User: The target is a histidine triad (HIT) protein from Enterobacterales: MNNESCVYCHPTDEIVLWQNPLCRAIFIADSPFPGWCRVVWHEHIAELSDLRDDQRNSIMAVVAQVEAQLRQLLTPAKINIASLGTALPHLHWHIIPRYLDDSHFPEPVWSAALRAPTTKTLPENFIELMQERLAITLGA

The starting antibody Fv is: VH: EVQLLESGPGLVKPSQTLSLTCTVSGGSIETWIYLYSWIRQHPGKGLEWIGYIFERTSTVYNPSLKSRVAMSVDTSKNQFSLTLSSVTAADTAVYYCARISEFDVSDVIWGQGTLVTVSS VL: DIQMTQSPSSLSASVGDRVTIACRASQSVSSYLNWYQQKPGKAPKLLIYAASNLQSGVPSRFSGSGSGTDFTLTISSVRPEDFATYFCQQYGYSPRTFGQGTKVDIK

Structure prediction before any mutation:
Amino acid sequence: MNNESCVYCHPTDEIVLWQNPLCRAIFIADSPFPGWCRVVWHEHIAELSDLRDDQRNSIMAVVAQVEAQLRQLLTPAKINIASLGTALPHLHWHIIPRYLDDSHFPEPVWSAALRAPTTKTLPENFIELMQERLAITLGA
Amino acid sequence: EVQLLESGPGLVKPSQTLSLTCTVSGGSIETWIYLYSWIRQHPGKGLEWIGYIFERTSTVYNPSLKSRVAMSVDTSKNQFSLTLSSVTAADTAVYYCARISEFDVSDVIWGQGTLVTVSS
Amino acid sequence: DIQMTQSPSSLSASVGDRVTIACRASQSVSSYLNWYQQKPGKAPKLLIYAASNLQSGVPSRFSGSGSGTDFTLTISSVRPEDFATYFCQQYGYSPRTFGQGTKVDIK
Repeated sequence: MNNESCVYCHPTDEIVLWQNPLCRAIFIADSPFPGWCRVVWHEHIAELSDLRDDQRNSIMAVVAQVEAQLRQLLTPAKINIASLGTALPHLHWHIIPRYLDDSHFPEPVWSAALRAPTTKTLPENFIELMQERLAITLGA
Repeated sequence: EVQLLESGPGLVKPSQTLSLTCTVSGGSIETWIYLYSWIRQHPGKGLEWIGYIFERTSTVYNPSLKSRVAMSVDTSKNQFSLTLSSVTAADTAVYYCARISEFDVSDVIWGQGTLVTVSS
Repeated sequence: DIQMTQSPSSLSASVGDRVTIACRASQSVSSYLNWYQQKPGKAPKLLIYAASNLQSGVPSRFSGSGSGTDFTLTISSVRPEDFATYFCQQYGYSPRTFGQGTKVDIK
């Protein structure tokens, strides 16, 4: 099931960290939250419970591994993991490292900013590091 | 309070390129949250979704227009833009820009609209 | 593309009448459907999102129902400010598509 004009069905400029035939992990470079990633199901399926058990287990293993690698590389105060979007009915997970000094802590990233963006920076070669680490832990 | 305002020429000749800009005021462009969208309304007809831009450079276009449309964001000017090439009289419409939250479908803001007439 | 068909295309009503507008999708859009109101010279205004949820600031005389392919907007007792054109719009699939509109005129 493919939806011609869905951003997740027809990506034009994603930074792909890892993928298999079912789903992909992508990096969101253009946000004030360093390390924000998403795990996106390839097909246009709206809800997690629309997946078979093996498919659901597969995407959640990817989500967990992305989160684990972000924790190891970035040492955030917390990782937010959410499938909360209501305007794009295509299954995707946000994986958002949170810092005590980020612009919104402890509020959700879609609320009003409380302060200036975090001073946290990503390691040099962050994209390549994530790609390598996910290939090792999830398979190439 | 965030507001959106369309600007551009009201009259475009056939075969030329239509260019429109939407200026965001009362807030910043936040492409990691919002779909920055264009919609048009033909005289005496319904609304037609043109497309949106997300995460600054990721674009999704209505297939009926895809070969002729391009969108972009200029965060330094707090603007996003639409171009539509090779226009004909069928492209005469009121053009609206809009902002829709990826997280909350009820969080939608429309511009006031601008009429573009394609005529010799 | 998912075709959204509204009925009727237009109707006349007196103040106080119950108004019902139907919207049918060419395939299921689950509950991913919005209703908009548009007055002449103005941008559309969101009334109902996700088929049945009333937008903040919209009077409770407006309601939405349905799922799948068949949806209804109801105005329980129409008021003078409700004379407008109403559009349904699906966002379950891209391109996002609108119904052709239903014009509600004063009788």

Where do they meet?

Reply: Heavy CDR3 reaches target H92, H94 and the T86 to L88 loop. Heavy CDR1 and CDR2 lie near P32 and R38, and the light chain near H44, P89 and the N-terminus. Numbering is sequential along each chain; residues marked heavy or light are the antibody's, and unmarked ones are the target's. All structures and binding effects here are computed estimates, not measurements.

User: Heavy L35 packs on L88, heavy T57 hydrogen-bonds to D13, heavy E102 to H92 and H94, and heavy V105 packs on T86 and A87. Do heavy L35F, T57Y, E102W and V105F leave predicted binding unchanged?

Reply: No, it goes down, with no reliable pose. The aromatics may crowd the site, and tryptophan cannot accept the histidines' hydrogen bonds.

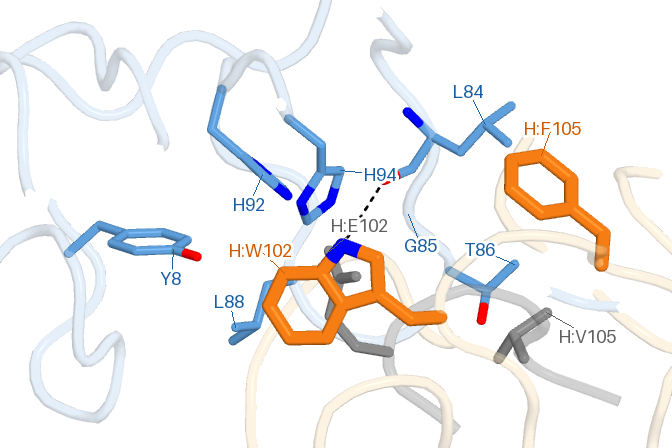
Heavy E102W and V105F near T86, H92 and H94, with old side chains gray, new ones orange and target residues blue. In every panel, a dashed line is a polar contact in that particular model; the text follows the consensus of the predictions, so the two can differ.

User: Heavy T59 grazes T12, and heavy V105 also bonds to T86 through its backbone. Is the heavy T59H and V105W variant predicted to outperform the parent, our best design so far?

Reply: No, they perform about alike, so the parent stays. The histidine still grazes T12, while the tryptophan packs on T86 without the bond or the A87 contact. Bulk seems tolerated here but unrewarded.

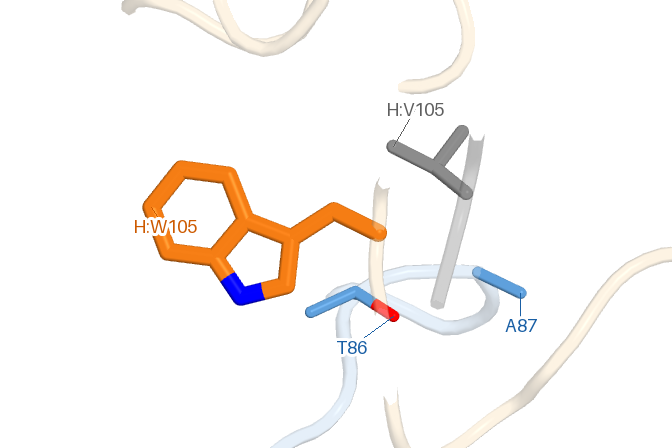
Heavy V105W beside T86 and A87.

User: Heavy D104 brushes T86, and light Y91 packs on A87 and P89. Are heavy D104A and light Y91S a predicted improvement?

Reply: No, a step backward, and the placement is uncertain. Serine may be too small to cover P89, though either mutation could be responsible.

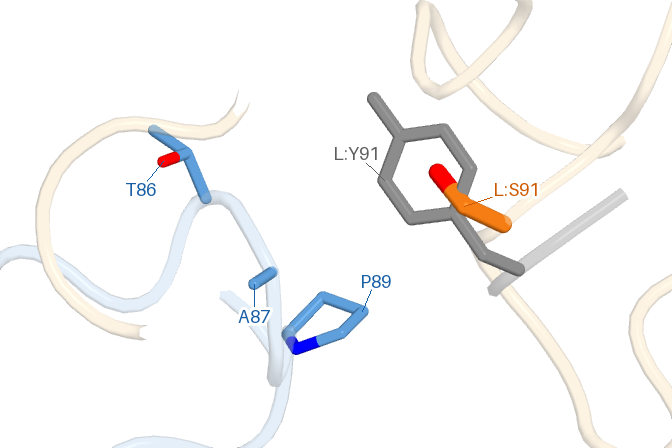
Light Y91S near T86, A87 and P89.

User: Heavy E55 salt-bridges R38, light Y32 contacts A46, E47 and P89, light S94 bonds to N3 and S5, and light P95 grazes S5. Is modelled binding unchanged by heavy E55V with light Y32A, S94N and P95T?

Reply: No, it falls, and no dependable pose emerges. Removing both a charge pair and an aromatic contact is a plausible cause.

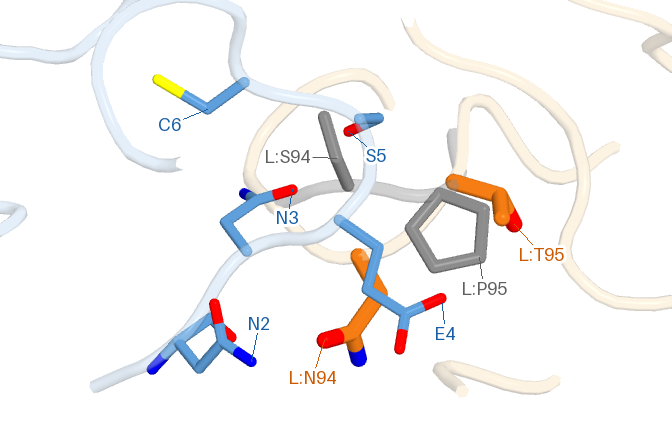
Light S94N and P95T near N3, S5 and C6.

User: Heavy W32 packs on S31, P32 and W36, and light S94 has those N-terminal bonds. Do heavy W32Y and light S94H outperform the parent in predicted binding?

Reply: Yes, and this variant becomes the parent. Heavy Y32 keeps the packing, adds F33 and bonds to R38 through its backbone. Light H94 trades the hydrogen bonds for packing on S5 and C6, and heavy T31 gains a bond to D30. Both rings may fit better, but their contributions cannot be separated.

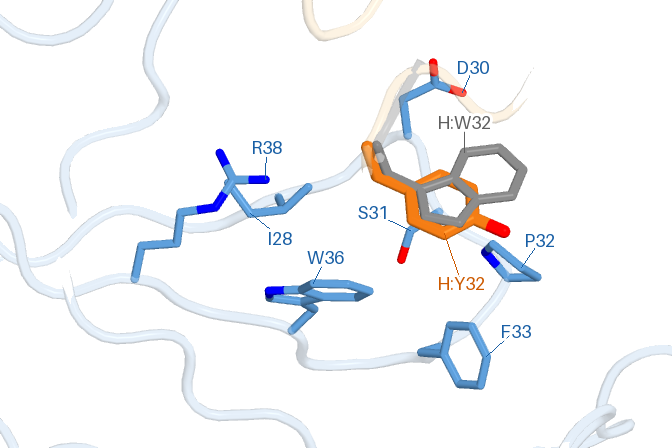
Heavy W32Y among S31, P32, F33, W36 and R38.

User: Heavy F54 packs on V7 and R38, heavy V60 on C6 and V7, and light Y32 on A46 and P89, while light Y91 now only skims P89's loop. Are heavy F54L and V60F with light Y32R and Y91D a predicted improvement?

Reply: No, a large step backward, with no trustworthy pose. Charges probably suit the nonpolar surface around P89 poorly, although the heavy mutations may also matter.

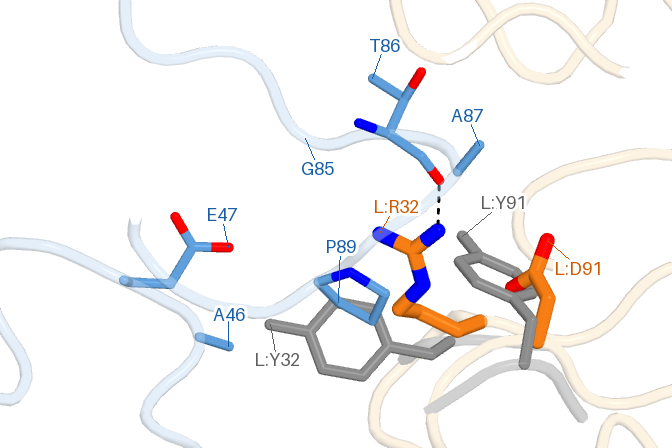
Light Y32R and Y91D near A46, E47 and P89.

User: Heavy Y32 covers the P32 patch, and heavy F54 lies against V7 and R38. Do heavy Y32D and F54S leave expected binding unchanged?

Reply: No, it drops sharply, and the model cannot settle on a pose. Small polar side chains presumably cannot replace the rings' packing.

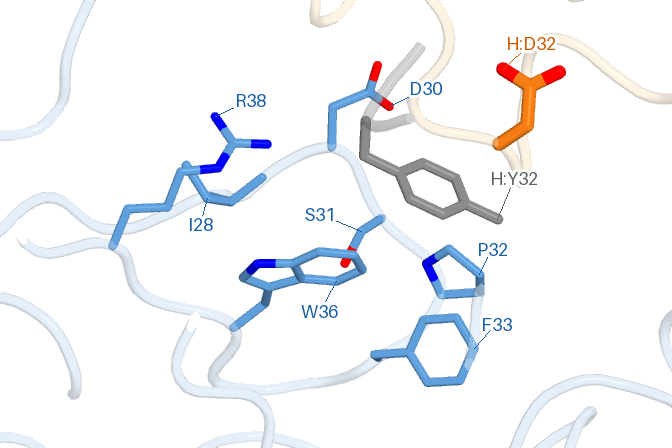
Heavy Y32D laid onto the parent's pose, near P32, F33 and W36.

User: Heavy S58 grazes V7, T12 and D13, heavy I100 grazes A87, heavy V105 packs on T86 and A87, and light G92 bonds to H44 through its backbone. Are heavy S58Q, I100V and V105I with light G92L predicted to outperform the parent?

Reply: Yes, and all are carried forward. Heavy Q58 packs on V7, heavy V100 packs on A87, and heavy I105 keeps valine's contacts. Light L92 retains the bond and packs on P89, as light Y91 does again. Together they probably cover these nonpolar residues more snugly.

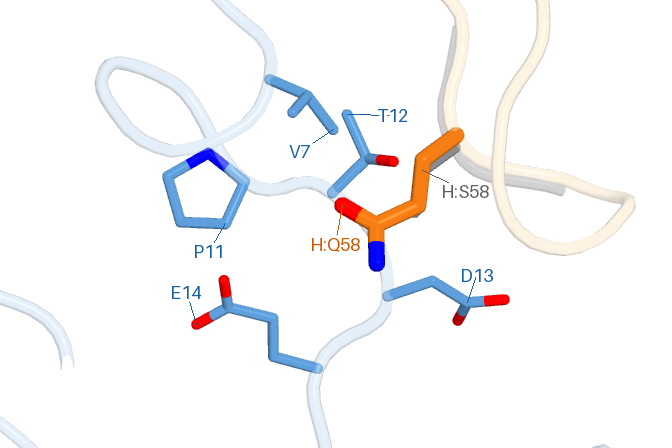
Heavy S58Q near V7, T12 and D13.

User: Heavy Y32 covers the P32 patch, heavy Y52 brushes C6, V7 and L88, heavy E102 bonds to H92 and H94, and the heavy D104 backbone bonds to T86. Are heavy Y32F, Y52N, E102Q and D104N a predicted improvement?

Reply: No, a major setback. Heavy Q102 loses the histidines, keeping only its backbone bond to T86. Heavy F32 shifts from F33 and W36 toward I28 and D30, heavy N52 has no steady contact, and heavy N104 keeps its bond. The histidines may need a carboxylate, but this variant doesn't isolate that.

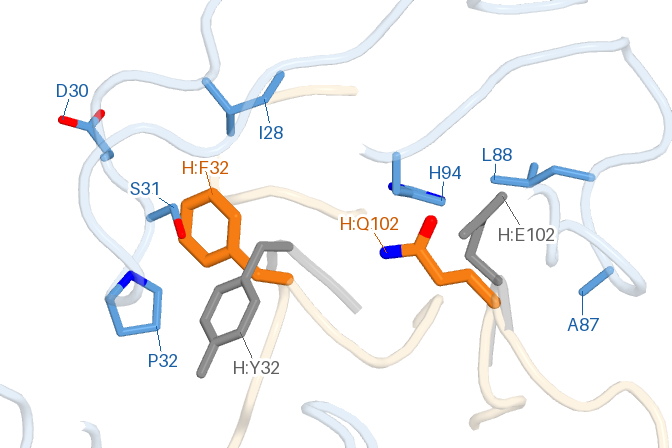
Heavy E102Q and Y32F with H94, L88 and P32.

User: Heavy Y52 touches lightly, heavy F54 packs on V7, R38 and L88, light L92 packs on P89, and light R96 bonds to the A87 backbone. Is predicted binding unchanged by heavy Y52Q and F54E with light L92V and R96T?

Reply: No, it falls steeply, leaving no credible pose. Glutamate likely suits V7 and L88 poorly, and threonine may not reach A87.

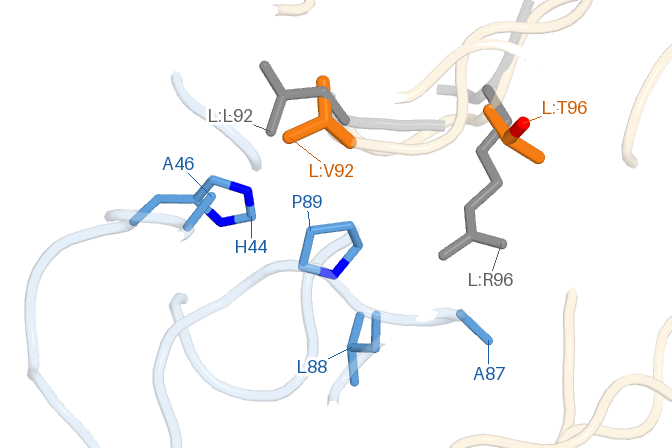
Light L92V and R96T near H44, A87 and P89.

User: Heavy Y32 packs around P32, heavy Y52 brushes V7, light Y32 bonds to E47, and light Y91 packs on P89. Are heavy Y32P and Y52H with light Y32W and Y91L predicted to outperform the parent?

Reply: No, they underperform badly, and the pose is unresolved. Proline removes an aromatic face and may distort heavy CDR1, though any of these changes could contribute.

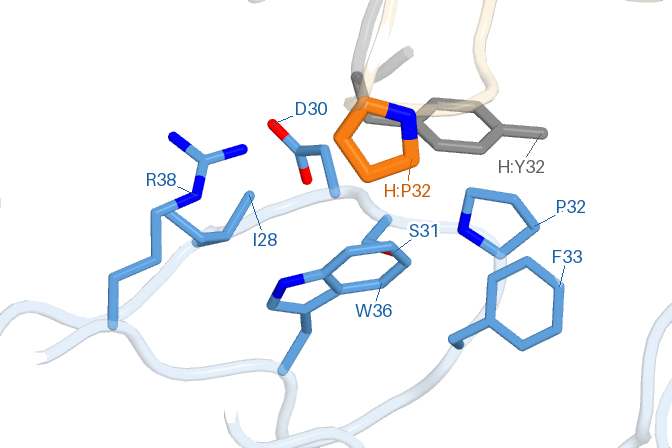
Heavy Y32P near S31, P32, F33 and W36.

User: Heavy T31 now just grazes D30, and heavy V60 packs on C6 and V7. Are heavy T31P and V60S a predicted improvement?

Reply: Yes, an improvement, and the new parent. Heavy S60 bonds to the S5 backbone, while heavy P31 has no steady contact. Heavy I33 gains V109, heavy Y52 packs on V7 and light H94 bonds to N3, though heavy T57 loses its bond to D13. Serine's hydroxyl may suit the exposed backbone, and proline may steady the loop.

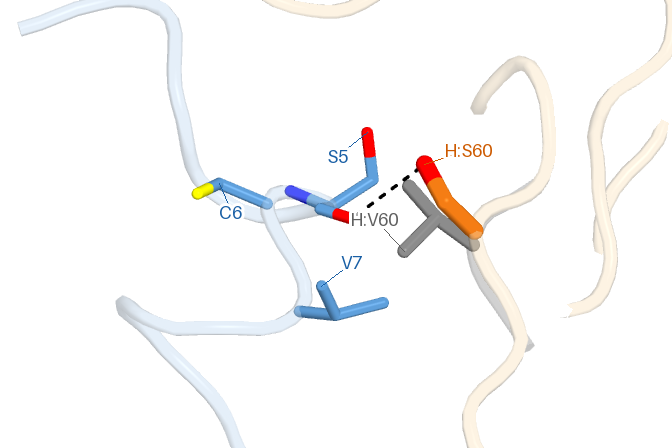
Heavy V60S beside S5, C6 and V7.

User: Heavy Y32 packs around P32, heavy L35 on L88, and light H94 on S5 and C6; heavy Q58 contacts V7 and bonds to the T12 backbone. Do heavy Y32F, L35F and Q58S with light H94I leave modelled binding unchanged?

Reply: No, it goes far down. Heavy F32 drifts off F33, heavy S58 loses steady contact, and light I94 loses C6. Heavy F35 adds A87, but heavy F54 and heavy E102 both lose L88, suggesting that the larger ring displaces them.

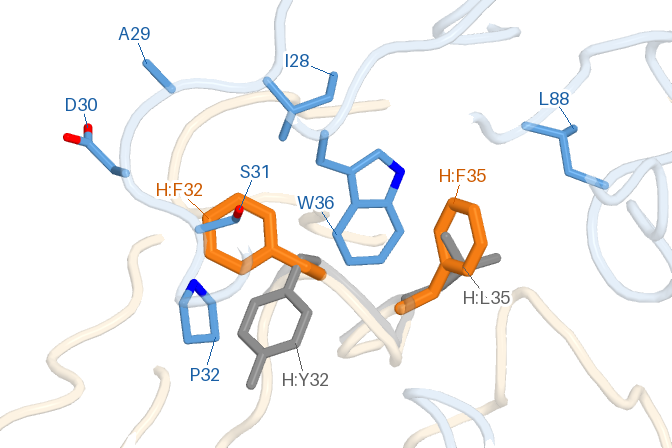
Heavy Y32F and L35F with P32, W36 and L88.

User: Heavy F103 packs on W36, L84, H94 and W110, and light Y91 on P89. Are heavy F103W and light Y91F predicted to outperform the parent?

Reply: No, they underperform. Heavy W103 adds V109 and a bond to H94, and light F91 keeps P89. However, heavy I33 loses V109 and W110, and heavy V100 loses A87. Tryptophan may gain contacts at its neighbors' expense.

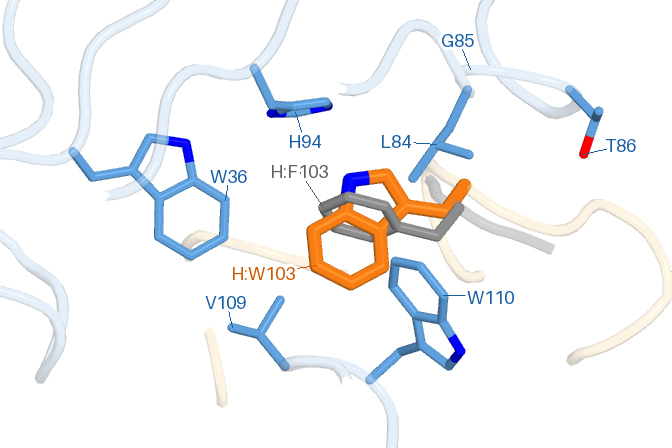
Heavy F103W among W36, L84, H94, V109 and W110.

User: Heavy E55 salt-bridges R38, heavy S101 grazes T86 and A87, heavy I105 packs on both, and light Q27 has no steady contact. Are heavy E55Y, S101M and I105N with light Q27E a predicted improvement?

Reply: No, a big step backward. Heavy Y55 contacts I28, A29 and D30 but loses the salt bridge. Heavy M101 reaches W110, heavy N105 keeps its contacts, and light E27 grazes M1. Heavy I33 loses V109 and W110, and heavy L35 loses L88. These losses probably outweigh new bonds from heavy CDR2 to D13.

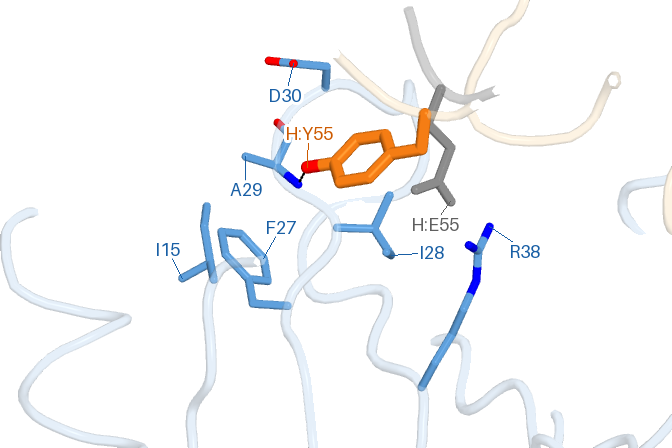
Heavy E55Y near I28, A29, D30 and R38.

User: Heavy T57 skims T12 and D13, and light Y93 packs on N3 and H44. Is predicted binding unchanged by heavy T57R and light Y93D?

Reply: No, it goes down. Heavy R57 salt-bridges D13 and bonds to T12, but light D93 only grazes N3 and H44, and heavy L35 loses L88. The new charge pair apparently cannot repay the lost packing.

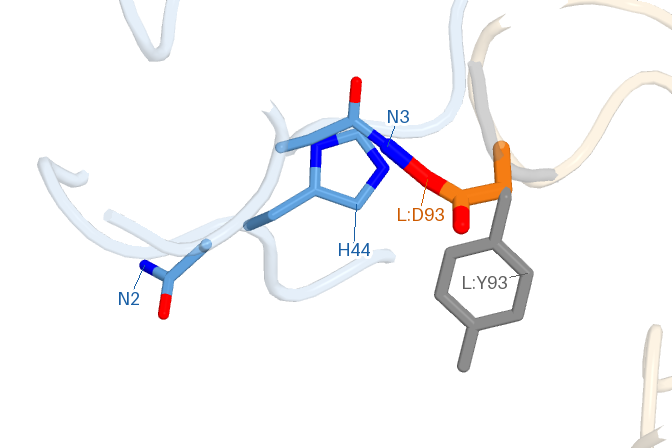
Light Y93D near N3 and H44.

User: Which design comes out best, and what does this target want?

Reply: The best carries heavy T31P, W32Y, S58Q, V60S, I100V and V105I with light G92L and S94H. Its modelled interface is confident, and its predicted binding is far better than the start's: VH: EVQLLESGPGLVKPSQTLSLTCTVSGGSIEPYIYLYSWIRQHPGKGLEWIGYIFERTQTSYNPSLKSRVAMSVDTSKNQFSLTLSSVTAADTAVYYCARVSEFDISDVIWGQGTLVTVSS VL: DIQMTQSPSSLSASVGDRVTIACRASQSVSSYLNWYQQKPGKAPKLLIYAASNLQSGVPSRFSGSGSGTDFTLTISSVRPEDFATYFCQQYLYHPRTFGQGTKVDIK

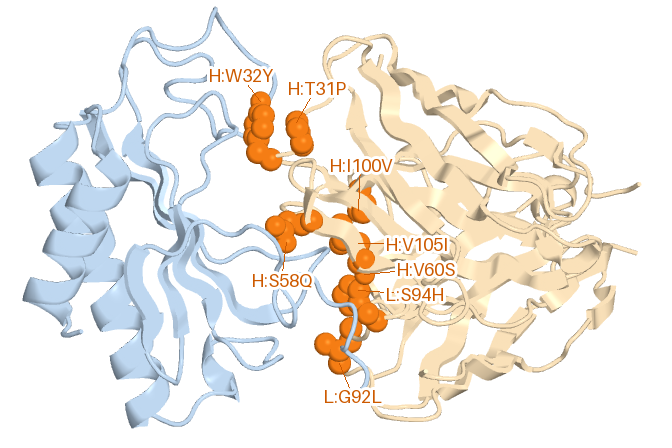
The final complex, target pale blue and antibody pale orange, with side chains that differ from the start as orange spheres.

The predictions favor glutamates at heavy 102 for H92 and H94 and at heavy 55 for R38, with heavy CDR3 backbone bonds to T86 and light R96 reaching A87. They favor aromatic packing: tyrosine at heavy 32 on the P32 patch, phenylalanine at heavy 54 on R38 and L88 and at heavy 103 between W36 and W110, and tyrosines at light 32, 91 and 93.

Moderate aliphatic side chains at heavy 35, 100 and 105 and light 92 cover A87 to P89. Heavy Q58, heavy S60 and light H94 offer hydrogen bonds along the N-terminal stretch.

The predictions argue against neutralizing those glutamates, swapping the rings for small or charged residues, and adding bulk that displaces neighbors from L88 or W110. Because the mutations come in groups, each single-position preference remains an inference.